# Substitutions in a nanobody against a cupin domain

## The starting design

The starting design was a nanobody (VHH) modelled against an (S)-ureidoglycine aminohydrolase cupin domain-containing protein. All structures and changes in binding described here were computed, not measured. Residues are numbered sequentially along each chain, without an antibody numbering scheme.

Target: MTTPNFLSVDTDSVEPEAGAPAPDRLISGDPKFRTWNVEERDGGLYAGIWESTPGKWRIVYDEWEFCHILSGVSVISEDGGEARTVRAGDSFVLRPGFKGSWEVLETTRKEYVIKL

Starting nanobody: QVQLQESGGGLVQPGGSLRLSCAASGFTVSEAYMSWVRQAPGEGREWVSYISADSSSIYYADSVKGRFTIARDNVKNTLYLLMDSLKSDDTAVYYCAREIGEVDSQIFLPGRYVWGQGTQVTVSS

Structure prediction before any mutation:
């Protein structure tokens, strides 16, 4: 298989990997994840698309993540801080040390870039 | 150095059972999230099961619930996957994985894990 120097980030060229929050992180609902990890480079660099059905779970980050919301509605809350509603077209960064929760109100799909 | 070595795979008929083992070195299996992940030819990886360090949280994929059991033996420093009622859809390479940092509850990132070499399970009549 050839890997060109231009790489589209989409759901067509890779099979998604299924997932769900760890049971000790789940707060409510029964969210189901799909992840299309389209790019992986040395040094812990990832780019792809992620999707979750409704639910709420605890997030604890030791990575850096850029997010761009493609569709849906989610609420991201930081411990001791603010809750933020994110929707299609919104972009944001979650930095190492972020602790809080992610709640999906309407099935949410995002593009991401992650650096471990 | 952290290392994982799987064993116990093989050829089995539908309805059969297997016990996979994952011998760990360089860390204690009771100190980390431990997982079983499988990959069939031409398919993405499937997170089959994991167990938290204190065993308070155990996950099974819907496709294996009621048939597979994750367990660990702290004396032998070994993780197990007990597989019953095997089906042809269970044919895959099974990997043991140890999480390097805290488990990311959203996105699977292979670089967050130390992986074993895998053991082949083939379910065929």
């Amino acid at each position: 298989m050839t890997t060109p120097n231009f790489l589209s980030v989409d759901t067509d060229s890779v099979e998604p990997e299924a997932g769900a929050p760890a049971p000790d992180r789940l707060i409510s609902g029964d969210p189901k994840f799909r992840t299309w990890n389209v790019e992986e480079r040395d040094g812990g660099l990832y780019a792809g698309i992620w999707e979750s059905t409704p639910g709420k779970w605890r997030i604890v980050y030791d990575e850096w993540e850029f997010c761009h919301i493609l569709s849906g509605v989610s609420v991201i809350s930081e411990d001791g801080g603010e809750a933020r509603t994110v929707r299609a077209g919104d972009s944001f960064v979650l930095r190492p040390g972020f602790k809080g929760s992610w709640e999906v109100l309407e099935t949410t799909r995002k593009e991401y870039v992650i650096k471990l | 150095q952290v290392q994982l070595q799987e064993s116990g795979g093989g050829l089995v008929q539908p309805g059969g059972s297997l016990r996979l083992s994952c011998a760990a070195s360089g860390f204690t299996v009771s100190e980390a999230y431990m997982s079983w992940v499988r990959q069939a030819p031409g398919e993405g990886r499937e997170w089959v099961s994991y167990i938290s360090a204190d065993s308070s949280s155990i996950y099974y994929a819907d496709s294996v619930k009621g048939r597979f059991t994750i367990a660990r033996d702290n004396v032998k420093n070994t993780l197990y996957l007990l597989m019953d009622s095997l089906k042809s859809d269970d044919t895959a390479v099974y990997y043991c994985a140890r999480e390097i940092g805290e488990v990311d509850s959203q996105i699977f990132l292979p670089g967050r894990y130390v992986w074993g070499q895998g053991t082949q399970v083939t379910v065929s009549s």

The nanobody laid its CDR3 loop across the target's β-strands. Its Q106 sat among target W50, W57 and W102, while its I107, L109 and P110 covered a largely hydrophobic surface that included target Y46, Y112, I114 and L116. CDR1 and CDR2 met the target around a short helix, P23 to R25. Salt bridges joined binder E102 to target R25, binder R112 to target D62 and E63, and the binder's framework residues R45 and D62 to target E17 and K32, respectively.

Each trial modified the best design so far, called the working design, and was compared with it.

## Trial 1: P110→I

Isoleucine replaced P110 in CDR3, which had rested against target E40 and Y46. The variant was predicted to bind far worse and was dropped. It could not be placed reliably on the target, so there were no new contacts to interpret. Proline restricts the backbone, and its loss may have unsettled the loop.

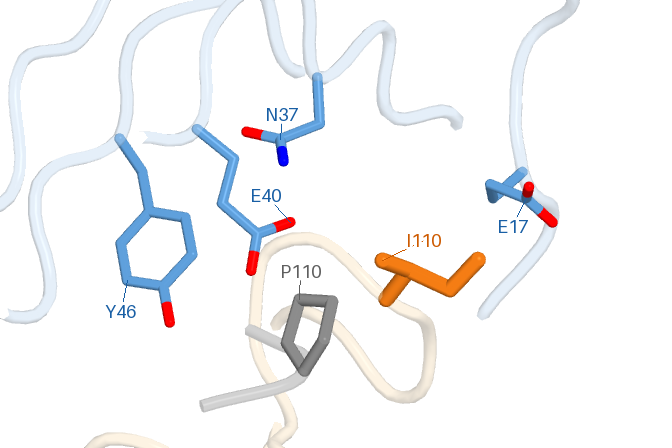
P110→I near target E17, N37, E40 and Y46, with the old side chain in gray, the new one in orange and target residues in blue. The close-ups each come from a single predicted structure, whose polar contacts are dashed; the text goes by what most predictions agree on, which may be fewer bonds.

## Trial 2: L109→P

The neighboring binder residue, L109, lay against target Y46, I114 and L116 and was changed to proline. This was predicted to diminish binding sharply, and leucine stayed. No dependable binding geometry emerged. Proline probably could not reach across the hydrophobic patch, and it may also have distorted the backbone.

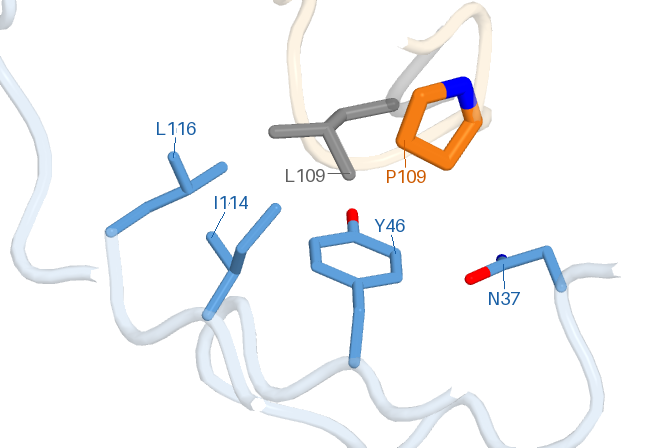
L109→P with target N37, Y46, I114 and L116.

## Trial 3: E102→Y/P110→N

Tyrosine replaced binder E102, the salt-bridge partner of target R25, while asparagine replaced the proline beside target E40 and Y46. The pair greatly underperformed in silico and was discarded. Its position on the target was uncertain. Losing proline could have been enough, as in trial 1, but the two effects could not be separated.

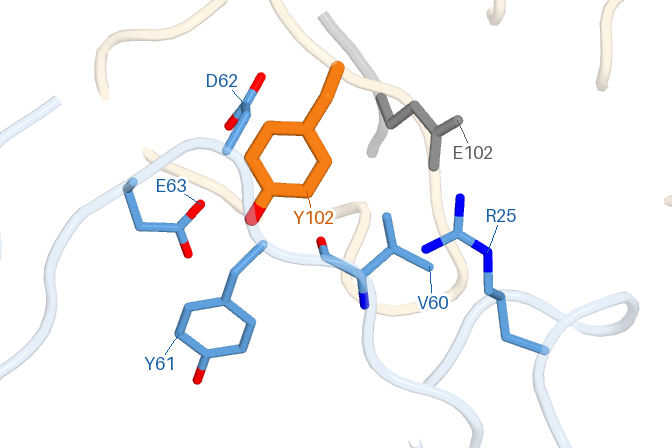
E102→Y, overlaid on the working design's pose, with target R25, V60, Y61, D62 and E63.

## Trial 4: S57→A

S57 in CDR2, which only grazed target P23 and D24, became alanine. Predicted binding was essentially unchanged, so serine remained. The alanine settled against target D24, suggesting that either small side chain could serve at this edge of the interface.

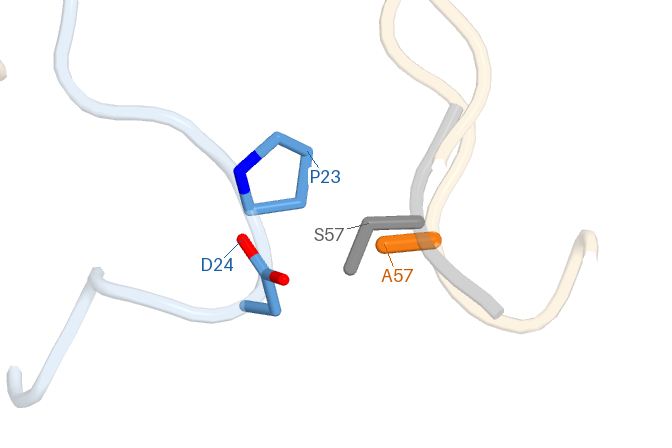
S57→A beside target P23 and D24.

## Trial 5: P110→L

Leucine took the place of binder P110, next to target E40 and Y46. The variant was expected to be a much weaker binder and was set aside. It gave no trustworthy model of the complex. Leucine lacks isoleucine's β-branch yet fared similarly, which pointed to the missing ring or the added bulk as the likely problem.

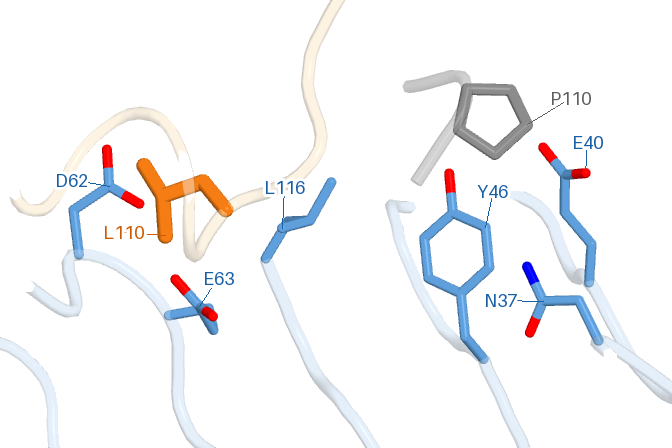
P110→L, overlaid on the working design's pose, with target N37, E40, Y46 and L116.

## Trial 6: Y33→K/S105→M

Y33 in CDR1, hydrogen-bonded to target D24, became lysine. S105 in CDR3, in marginal contact with target R25, F33, W57, R58 and I59, became methionine. The variant performed about the same in silico, and neither substitution was kept.

The lysine formed a salt bridge with target D24 but also approached the positive charge of target R25, and the methionine touched target A22. Binder R45 gained a salt bridge to target E40, while binder Q106 lost its hydrogen bond to target Y61. These gains and costs may have cancelled.

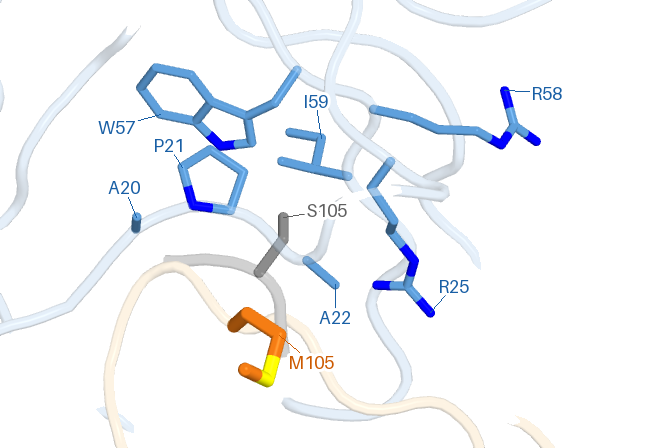
S105→M with target A20, P21, A22, R25, W57, R58 and I59.

## Trial 7: D104→S

Binder D104, whose negative charge lay close to that of target E63, was changed to serine. The variant was predicted to bind about as well as the working design and was not adopted. Serine only brushed target R25, R58 and V60, although binder E99 gained a salt bridge to target R25 and binder I107 reached target K110. Relieving the repulsion apparently achieved little when the replacement offered so little contact of its own.

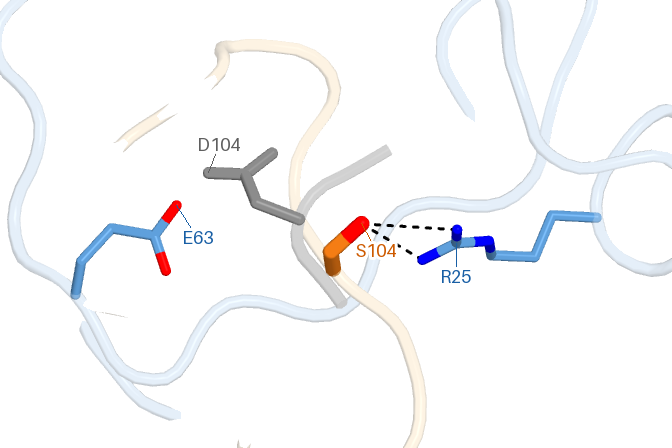
D104→S with target R25 and E63.

## Trial 8: Y50→W/L109→W

Tryptophan replaced both Y50 in CDR2, which leaned on target A22 and P23, and L109 in CDR3, which covered target Y46, I114 and L116. The result was predicted to bind much worse and was abandoned. No convincing arrangement of the complex was found. Either large ring might have crowded its site.

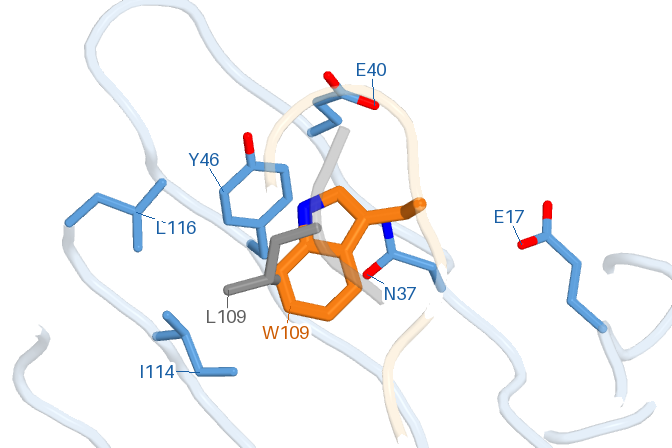
L109→W with target E17, N37, E40, Y46, I114 and L116.

## Trial 9: E102→D/Q106→H

Binder E102, paired with target R25, was shortened to aspartate. Histidine replaced binder Q106, which had nestled among target W50, W57 and W102 and hydrogen-bonded to target Y61 and K110. Together the substitutions were predicted to boost binding, and both entered the working design.

The aspartate gave up the salt bridge and merely skimmed target V60. The histidine kept the three tryptophan contacts and both of those hydrogen bonds, and added packing against target F33 and Y61. Elsewhere, binder Y33 met target A22, and framework residues R45 and W47 formed backbone hydrogen bonds with target A18. A flat ring with polar nitrogens plausibly suited this aromatic pocket and its hydrogen-bonding groups, but neither substitution was tested alone.

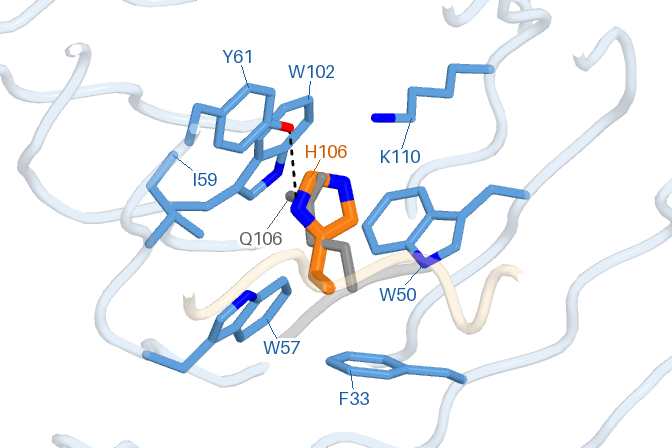
Q106→H among target F33, W50, W57, I59, Y61, W102 and K110.

## Trial 10: E99→D/P110→N

In the new working design, binder E99 formed a salt bridge with target R25, and binder P110 touched target Y46. They became aspartate and asparagine, respectively. This variant was expected to be a far weaker binder and was not retained. Its placement was too uncertain to reveal contacts. The result echoed the earlier losses of proline, although the shorter acid may also have struggled to reach target R25.

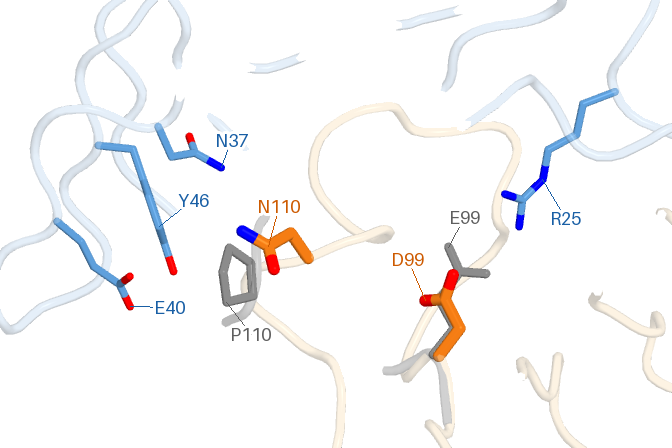
E99→D/P110→N, overlaid on the working design's pose, with target R25, N37, E40 and Y46.

## Trial 11: V103→S

Serine replaced binder V103, which by then rested on target D62. The variant outperformed the working design in silico and succeeded it. Serine preserved that contact and added hydrogen bonds to target E63 and the backbone of target V60. A small hydroxyl-bearing side chain probably matched this acidic loop better than valine's methyl groups had.

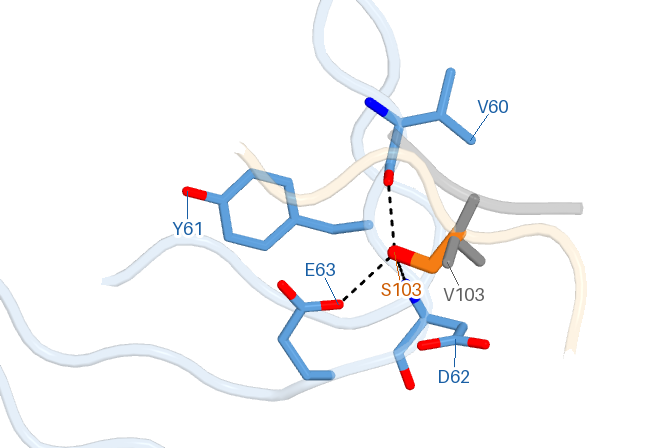
V103→S with target V60, Y61, D62 and E63.

## Trial 12: P110→R

Binder P110, still against target Y46, was exchanged for arginine. The substitution was predicted to diminish binding severely, so proline stayed. The complex could not be modelled with confidence. Even with target E40 nearby, a positive charge apparently could not make up for proline's compact, rigid shape.

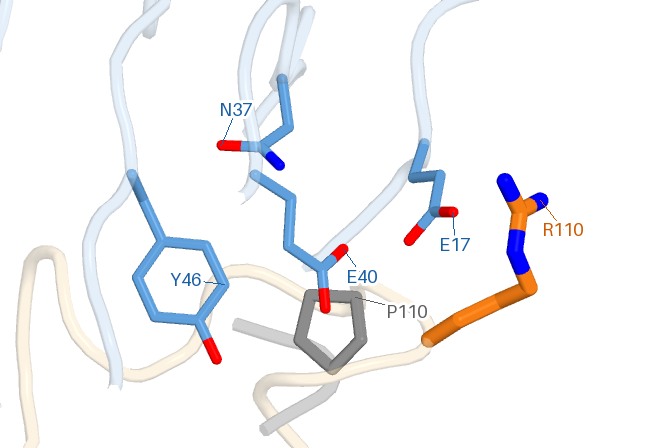
P110→R with target E17, N37, E40 and Y46.

## Trial 13: Y50→H/S103→R

Histidine replaced binder Y50, which touched target A22 and hydrogen-bonded to the backbone of target A20. Arginine replaced binder S103, the hydrogen-bond partner of target V60 and E63. The pair was predicted to bind far worse and was discarded.

Histidine made no consistent contact, and arginine scarcely met target V60. Hydrogen bonds from binder W47 to target E17 and from binder D104 to target V60 also disappeared, though binder F108 gained contact with target E17. Both substituted sites lost interactions, so either could have been responsible.

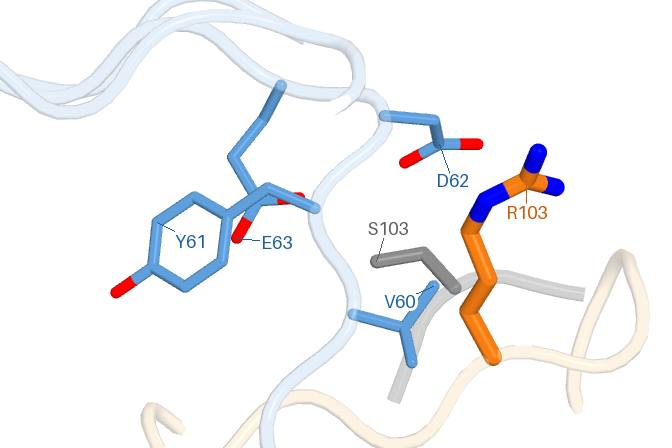
S103→R with target V60, Y61, D62 and E63.

## Trial 14: D104→Y

Binder D104, now salt-bridged to target R25 and linked backbone to backbone with target V60, became tyrosine. The variant was expected to be a stronger binder and became the working design.

Tyrosine kept the backbone hydrogen bond and spread across target R25, R58, I59 and V60, while binder H106 gained a hydrogen bond to target W57. The ring's broad contact probably outweighed the lost salt bridge. Serine, tried here in an earlier background, had offered no comparable surface.

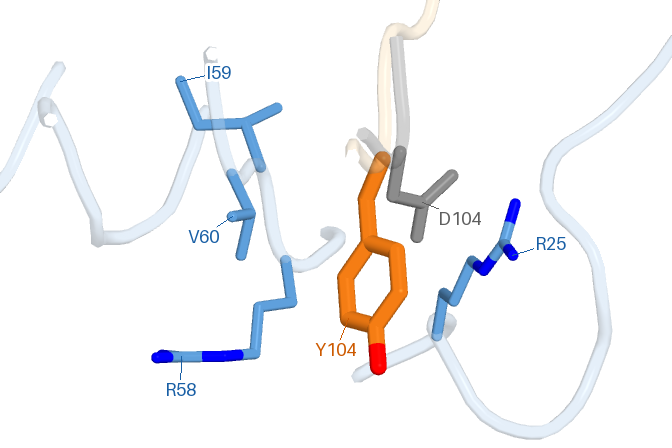
D104→Y with target R25, R58, I59 and V60.

## Trial 15: Y50→S/D102→N

Binder Y50, in contact with target A20 and A22, became serine, and binder D102, at the fringe of target V60, became asparagine. The variant underperformed by a wide margin in silico, leaving the working design unchanged.

Serine had no stable target contact, while asparagine made a backbone-mediated hydrogen bond with target D62. Binder R45 and F108 gained interactions with target E17, but binder Y33, W47 and S57 lost interactions with target R25, E17 and D24, respectively. Removing the tyrosine seemed the likelier cause, although it was not isolated.

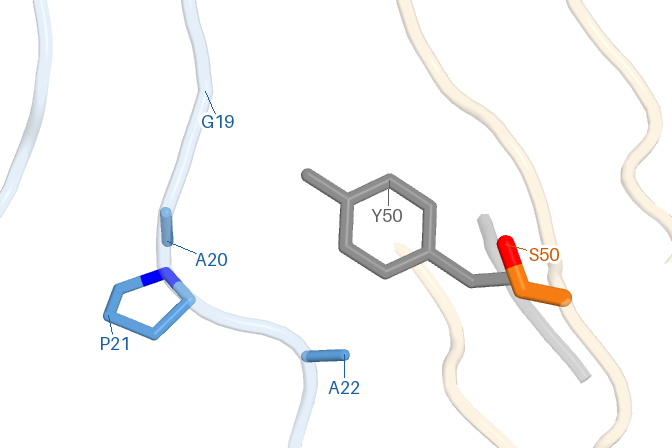
Y50→S with target G19, A20, P21 and A22.

## The resulting design

The best design came from trial 14 and carried E102→D/V103→S/D104→Y/Q106→H, all in CDR3.

Final nanobody: QVQLQESGGGLVQPGGSLRLSCAASGFTVSEAYMSWVRQAPGEGREWVSYISADSSSIYYADSVKGRFTIARDNVKNTLYLLMDSLKSDDTAVYYCAREIGDSYSHIFLPGRYVWGQGTQVTVSS

It was predicted to bind far better than the starting design, and its interface was modelled with confidence. Some contacts had shifted along the way: binder S103 retained only its packing against target D62, while binder S105 now hydrogen-bonded to target E63.

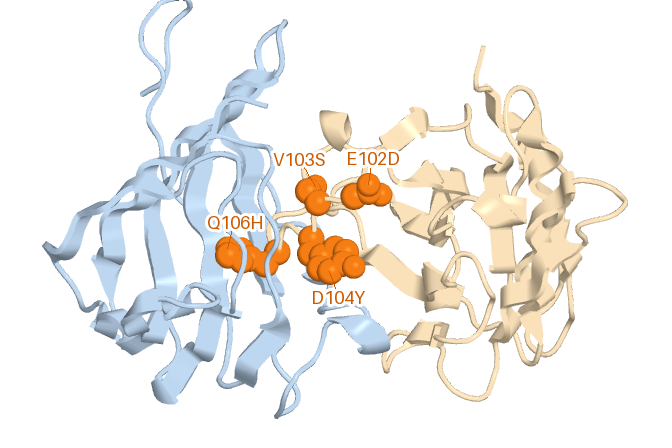
The final complex, with the target in pale blue, the binder in pale orange and the side chains of E102→D/V103→S/D104→Y/Q106→H as orange spheres.

## What this target wants from a binder

The predictions favored an interface carried by CDR3. At binder position 103 they preferred a small hydrogen-bonding side chain beside the target's acidic loop, and at 104 a tyrosine spanning target R25 and R58 to V60. Each preference was supported by a single substitution. Histidine at binder position 106 appeared to suit the aromatic pocket, although it was only assessed together with aspartate at 102.

The predictions also favored keeping binder L109 on the hydrophobic patch and P110 beside it. Every variant that altered either, or binder Y50, was predicted to bind far worse, though Y50 was never changed alone. Binder I107, R112, R45 and W47 made further contacts whose importance went untested.

On this evidence, the changes to avoid were replacing the proline, putting proline at 109 and, less certainly, enlarging 109, replacing Y50 or placing arginine at 103. Shape appeared to matter more than charge pairing, since neither adding a positive side chain near an acid nor simply removing a repulsion improved predicted binding in the variants tried.